The target is acylphosphatase from Enterococcus.

Target sequence: MKKHINVTGRVQGVGFRYTTYQLALEIGLTGTVKNEEDSSVTIEAVGTEAQMAQFLEKLEQPQNPFAKVSHISQSEDPGIKDYDQFRVVY

Starting binder sequence: DEEEEKKKLFEYFTKKMFEVFVEKYAEQGGNDRLLEIFLILMEDIFILYRNAGEYSVEEIRAFLKWLLSQLEKQ

Backbone model:
């Protein structure tokens, strides 16, 4: 399963990518997380259906007192690479 | 003034982040995950600095203290 995920809210400069990176490693997802110029965060995630469901659920309620998620959009994207690790893209 | 106080906070916490990273990196014998976490947190500090006008001094201190604590517990 491969998903393109976009997150809006107070999600840049407040540790959200760090929290996302840690969550992905904990669950065992591979992919990327990137700050976008429009202040959103884009995630490309690869994993099982169960891993993806756990990731998305916890992503809405980050263990970060300073990040605030307003909206998560998601779509399946078969064009996403088969990443072998989870990385922050700059 | 307020802008100068913010700059002092960024200088202090940036120095602390680097000191904590160097000590832990040496102690752990070169940990790639620690390096990745450090780089993520440092870019967030840079972004917070760029957006510092959106936050009070108290908010910036709280953010920086939290970011440092995340590195410290690695």

All structures and binding outcomes described here were computed, and none was measured.

The first variant changed the binder's isoleucine 40 to leucine, in helix 2, and was predicted to leave the stability of the complex about the same. Ile40 lay against the target's Arg17, Tyr18, Tyr21 and Val88, and its backbone hydrogen-bonded to Tyr90. Leucine lost the Tyr21 contact and that bond but kept the rest, apparently enough for a similarly sized hydrophobic residue to serve. The starting design remained the template, the best design so far and the basis for the next variant.

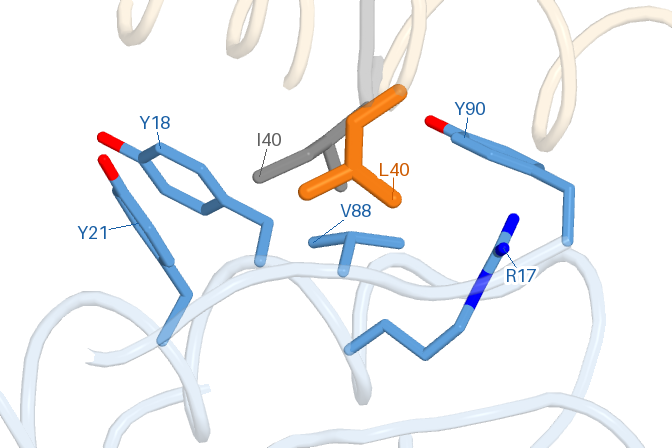
Isoleucine 40 to leucine beside target Arg17, Tyr18, Tyr21, Val88 and Tyr90, with the old side chain gray, the new one orange and target residues blue. Only one of the repeated predictions is pictured each time, with dashes for its possible hydrogen bonds; only those that persist from model to model count as bonds in the text.

Changing aspartate 44 to alanine, phenylalanine 63 to leucine and lysine 73 to tyrosine together was predicted to destabilize the complex greatly. Asp44, in helix 2, had formed a salt bridge with the target's Arg17 and a hydrogen bond to the Gly15 backbone, and alanine could make neither. In helix 3, Leu63 still met the target's Val14 and Phe66, while neither residue at 73 engaged the target steadily. Losing the aspartate was the likeliest cause, though it was not isolated. The template stayed.

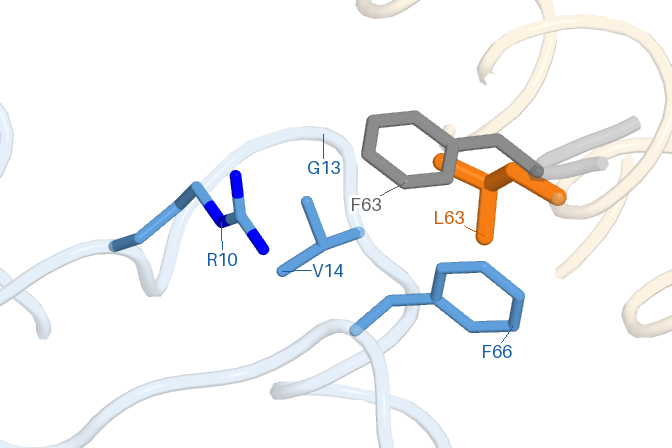
Phenylalanine 63 to leucine, with target Arg10, Gly13, Val14 and Phe66.

Leucine 41 to phenylalanine, in helix 2, was predicted to stabilize the complex. Both residues rested against the target's Tyr18, but an aromatic ring may offer that tyrosine a broader surface. Elsewhere, the binder's Glu36 gained contact with the target's Val88, including a hydrogen bond to its backbone, while binder Ile47 lost touch with Gln12. This variant became the template.

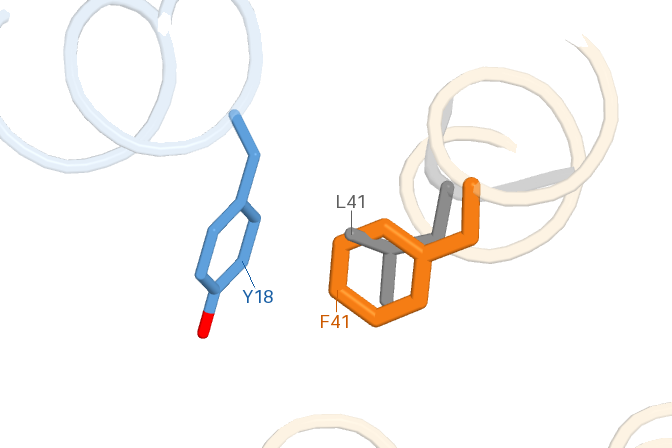
Leucine 41 to phenylalanine, with target Tyr18.

With arginine 33 changed to tyrosine, also in helix 2, predicted stability hardly moved. Arginine had hydrogen-bonded to the target's Gln22 and touched Leu25. Tyrosine kept Leu25 and traded the bond for contact with Tyr21, which the binder's Ile37 no longer reached. The gains and losses seemed to cancel, and the mutation was not kept.

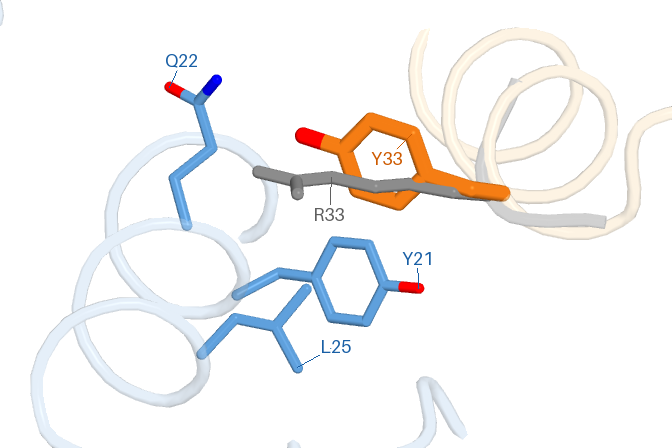
Arginine 33 to tyrosine, with target Tyr21, Gln22 and Leu25.

The next variant combined arginine 33 to asparagine, isoleucine 37 to alanine and alanine 62 to valine, and was predicted to destabilize the complex severely. Asn33 hydrogen-bonded to the target's Tyr21 but left Gln22 and Leu25. Ala37 reached only Tyr18, where isoleucine had also covered Tyr21, and Val62 kept alanine's contact with Phe66. The binder's Ile40 also lost Tyr21, its Trp66 lost Tyr18, and its Gln70 no longer hydrogen-bonded to Tyr18. Thinner packing around these target tyrosines plausibly explained the result, and the template was retained.

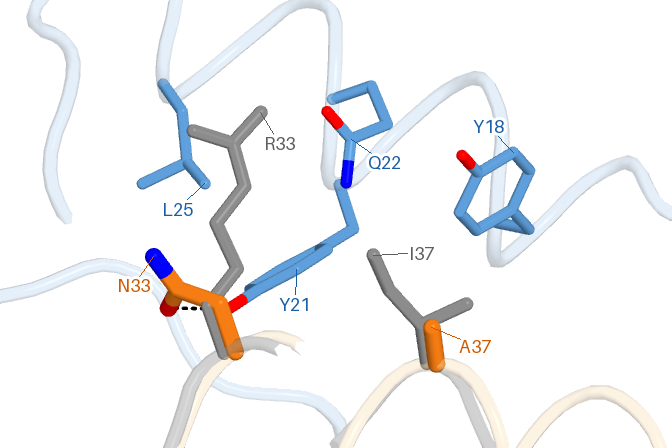
Arginine 33 to asparagine and isoleucine 37 to alanine, with target Tyr18, Tyr21, Gln22 and Leu25.

Shortening glutamate 43 to aspartate, in helix 2, produced a predicted stabilization. The salt bridge to the target's Arg17 and the contact with Tyr90 both survived, and aspartate additionally nestled against the arginine. A shorter acid has less flexibility to lose on binding and may have held the same charge more snugly. Asp43 joined Phe41 in the new template.

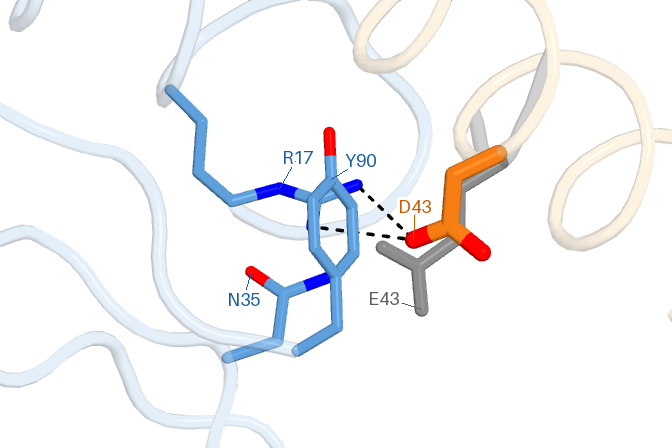
Glutamate 43 to aspartate, with target Arg17, Asn35 and Tyr90.

Phenylalanine 41 to leucine, aspartate 44 to tyrosine and glutamine 70 to threonine were together predicted to destabilize the complex sharply. The variant could not be placed reliably on the target, so its contacts were unknown. It had given up the ring beside the target's Tyr18, the glutamine that hydrogen-bonded to Tyr18, and the acid linking Arg17 and Gly15. A bulky tyrosine might also have fitted poorly so close to the target's backbone. None of these mutations was carried forward.

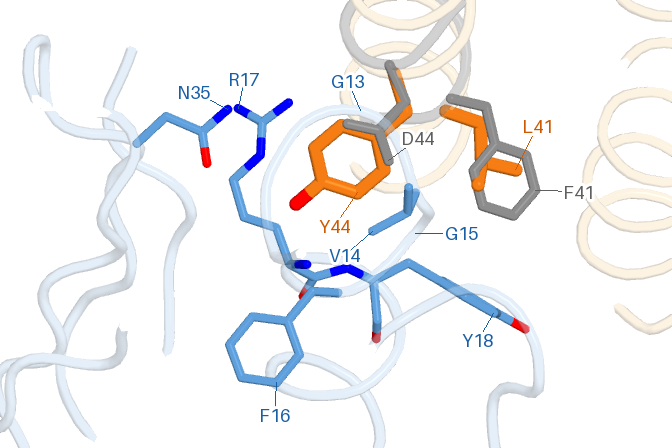
Aspartate 44 to tyrosine and phenylalanine 41 to leucine, laid onto the earlier design's pose, with target Gly13 through Tyr18 and Asn35.

A variant carrying glutamate 23 to lysine, glutamate 36 to alanine and aspartate 43 to serine was predicted to be about as stable in complex as the template. Position 23, in helix 1, had no lasting target contact either way. Ala36 lost the hydrogen bond to the target's Val88 and only grazed Tyr21 and Tyr90. Ser43 replaced the Arg17 salt bridge with a hydrogen bond, and the backbone of binder Leu39 gained one to Tyr90. A short polar residue thus seemed workable at 43, at least in this combination, but the template did not change.

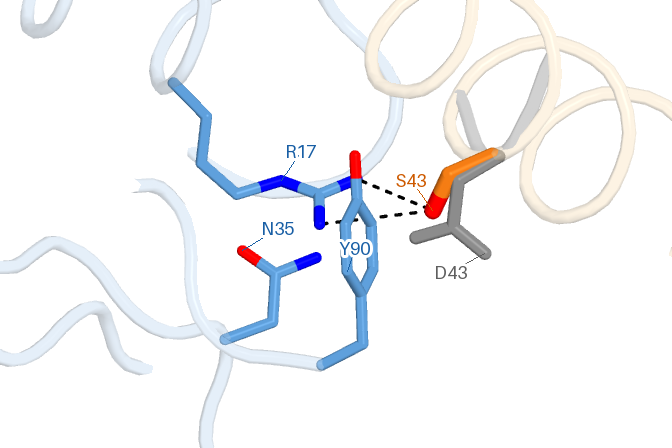
Aspartate 43 to serine, with target Arg17, Asn35 and Tyr90.

Isoleucine 40 to leucine, tried on the current template, again had no clear predicted effect on stability. Leucine lost the target's Tyr21 as before, but this time kept its backbone hydrogen bond to Tyr90. The binder's Tyr55 settled against the target's Arg10, while Asp43 lost its close packing with Arg17. The site appeared to accept either isomer, and isoleucine stayed.

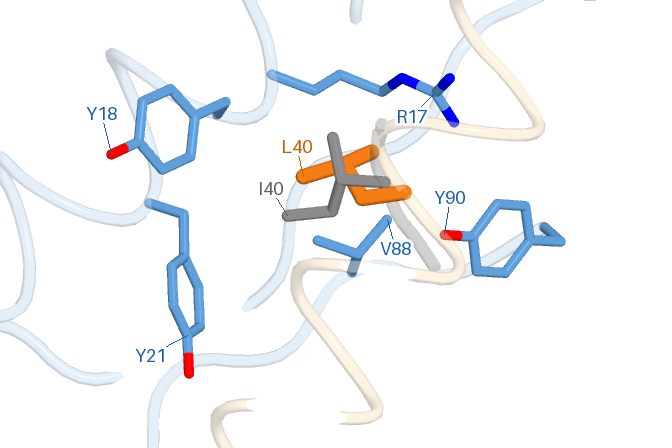
Isoleucine 40 to leucine, with target Arg17, Tyr18, Tyr21, Val88 and Tyr90.

Mutating isoleucine 47 to glutamine, tyrosine 55 to glutamate and tryptophan 66 to leucine led to a large predicted destabilization. Gln47 only brushed the target's Gly13, where isoleucine had rested, while Glu55, in a loop, gained a salt bridge with Arg10. In helix 3, tryptophan had spanned the target's Tyr18, Asn64 and Phe66, but leucine reached only Phe66. The new salt bridge probably could not offset the lost packing, and the variant was dropped.

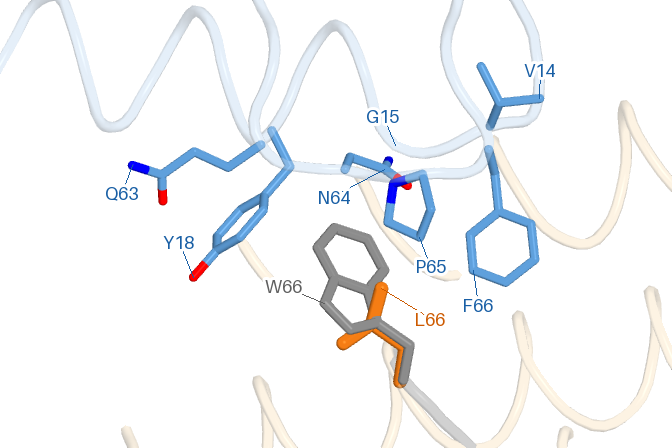
Tryptophan 66 to leucine, with target Val14, Gly15, Tyr18 and Gln63 through Phe66.

Glutamate 36 to serine, aspartate 43 to glutamate and tryptophan 66 to tyrosine were also predicted, as a set, to destabilize the complex strongly. Ser36 lost the target's Tyr21 and Val88, and Glu43 kept the Arg17 salt bridge without aspartate's close packing. The binder's Tyr66 reached the target's Asn64 and Phe66 but not Tyr18, hinting that a single ring was too small. Binder Ile40 also slipped off Arg17 and Tyr21. The cause could not be assigned to one mutation, and the template stood.

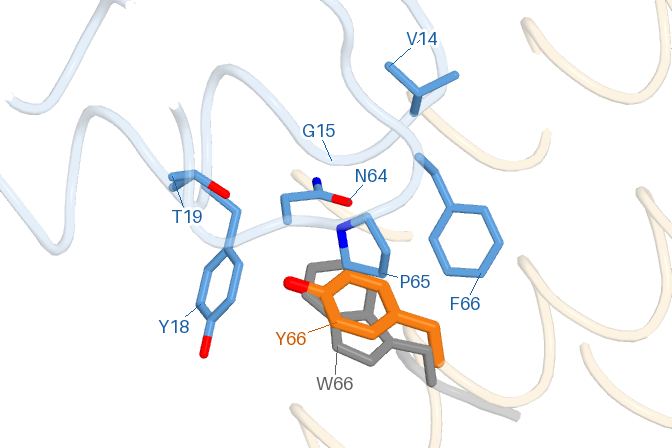
Tryptophan 66 to tyrosine, with target Val14, Gly15, Tyr18, Thr19 and Asn64 through Phe66.

Leucine 39 to phenylalanine, in helix 2, was predicted neither to stabilize nor to destabilize the complex appreciably. Both side chains merely skimmed the target's Tyr90, so the ring presumably found little extra surface to cover. Leucine was kept.

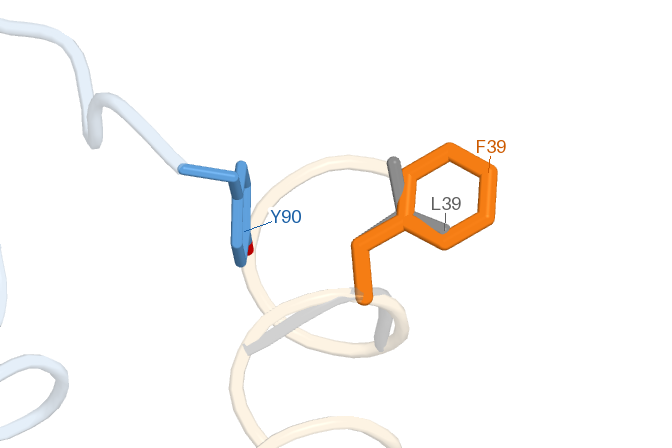
Leucine 39 to phenylalanine, with target Tyr90.

On its own, alanine 62 to valine left predicted stability essentially unchanged and was not adopted. Either residue sat against the target's Phe66 from helix 3. This tolerance suggested that the earlier destabilization in a variant containing Val62 owed more to the mutations at 33 and 37.

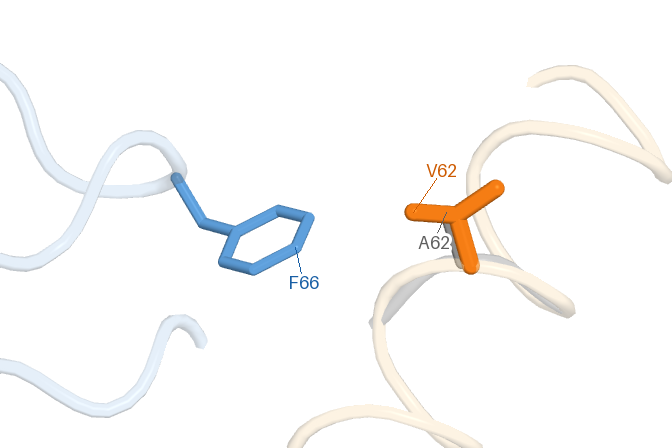
Alanine 62 to valine, with target Phe66.

The single mutation of tryptophan 66 to glutamine was predicted to destabilize the complex greatly. Glutamine touched the target's Phe66 but lost Tyr18 and Asn64, and the binder's Glu36 lost its hydrogen bond to Val88. Leucine, tyrosine and glutamine had all failed to reach Tyr18 from this position, which suggested that tryptophan's broad double ring was needed to bridge the target's helix and the neighboring loop. The template kept Trp66.

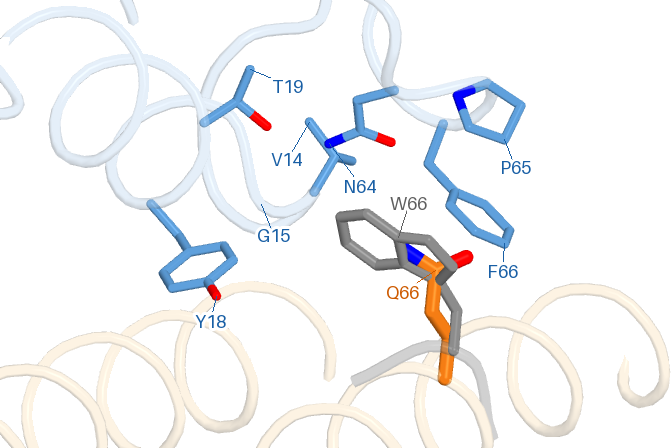
Tryptophan 66 to glutamine, with target Val14, Gly15, Tyr18, Thr19 and Asn64 through Phe66.

Isoleucine 37 to valine, isoleucine 40 to glutamate and aspartate 44 to tyrosine, all in helix 2, jointly gave a severe predicted destabilization. No dependable binding arrangement emerged, so any explanation rested on the old contacts. Glutamate put a charge where isoleucine had lain among the target's Tyr18, Tyr21 and Val88, and valine offered those tyrosines less surface. Tyr44 again removed the acid facing Arg17. The variant was set aside.

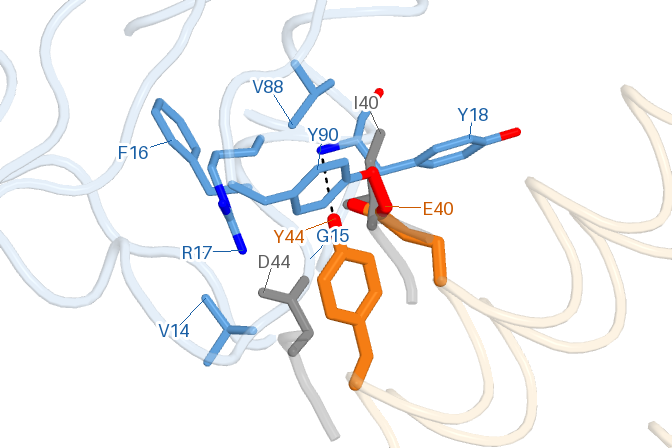
Isoleucine 40 to glutamate and aspartate 44 to tyrosine, with target Val14 through Tyr18, Val88 and Tyr90.

Arginine 33 to valine, glutamate 36 to threonine and phenylalanine 63 to isoleucine were together predicted to stabilize the complex. Val33 kept the target's Leu25 but lost Tyr21, while Thr36 kept Tyr21 but lost the Val88 hydrogen bond. Ile63 held Val14 and Phe66 without touching Gly13 and Gly15 as phenylalanine had. The gains appeared elsewhere: binder Asp44 hydrogen-bonded to the target's Gly13 backbone, Ile47 regained Gln12, and Tyr55 rested on Arg10. Smaller side chains may have let the binder seat better against the loop around Gly13, though no single mutation could be credited. All three entered the template.

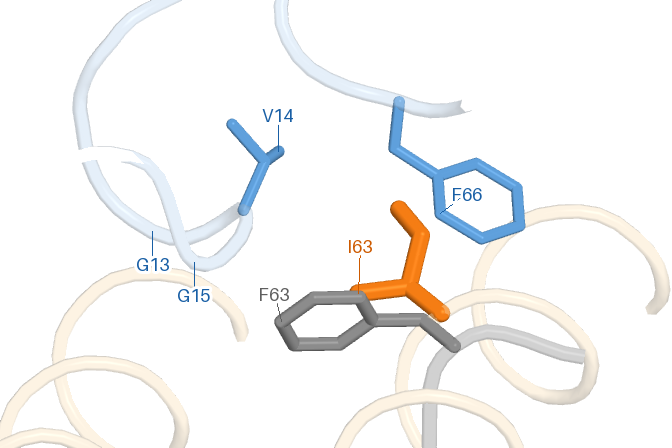
Phenylalanine 63 to isoleucine, with target Gly13, Val14, Gly15 and Phe66.

Isoleucine 47 to glutamine, alone, made little difference to predicted stability. Isoleucine had leaned from helix 2 onto the target's Gln12 and Gly13, whereas glutamine only grazed these and Asn35. That packing therefore seemed to contribute little, pointing to positions 55 and 66 in the earlier variant that contained Gln47. The template was unchanged.

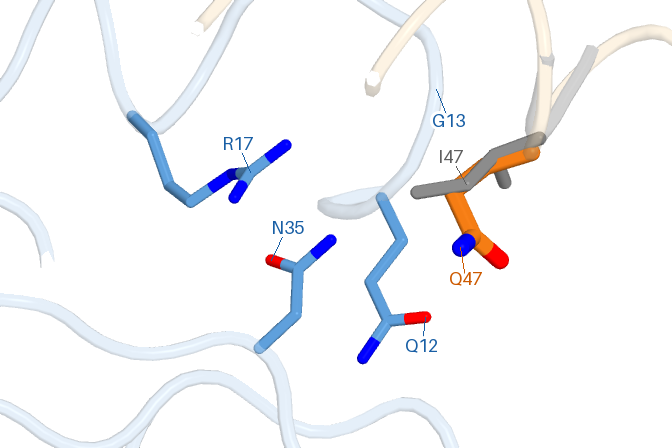
Isoleucine 47 to glutamine, with target Gln12, Gly13, Arg17 and Asn35.

The best design overall carried arginine 33 to valine, glutamate 36 to threonine, leucine 41 to phenylalanine, glutamate 43 to aspartate and phenylalanine 63 to isoleucine. It was predicted to form a far more stable complex than the starting design, with a confidently modelled interface.

Final binder sequence: DEEEEKKKLFEYFTKKMFEVFVEKYAEQGGNDVLLTIFLIFMDDIFILYRNAGEYSVEEIRAILKWLLSQLEKQ

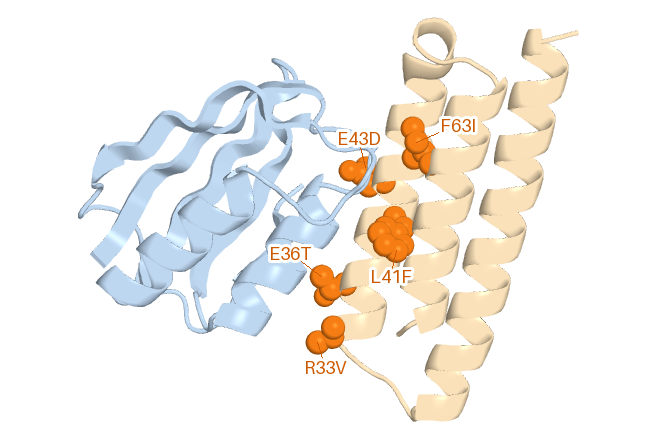
The whole final complex, with the target pale blue, the binder pale orange and side chains that differ from the start as orange spheres.

Against this target, the predictions favored a binder that surrounded the target's Tyr18 with hydrophobic side chains: isoleucine at 37, isoleucine or leucine at 40, phenylalanine at 41 and tryptophan at 66, with Gln70 supplying a hydrogen bond. Facing the target's Arg17, they favored short acids, with aspartate preferred over glutamate at 43 and Asp44 also bonding to the backbone of Gly13 and Gly15. Compact Val33, Thr36 and Ile63 were favored as a group, meeting the target's Leu25, Tyr21, and Val14 and Phe66, respectively. Binder positions 39, 47 and 62 tolerated the substitutions tried.

The clearest change to avoid was replacing the binder's Trp66 with something smaller. The predictions also disfavored removing Asp44, shrinking Ile37 or placing a charge at 40, although those mutations were seen only in combination with others.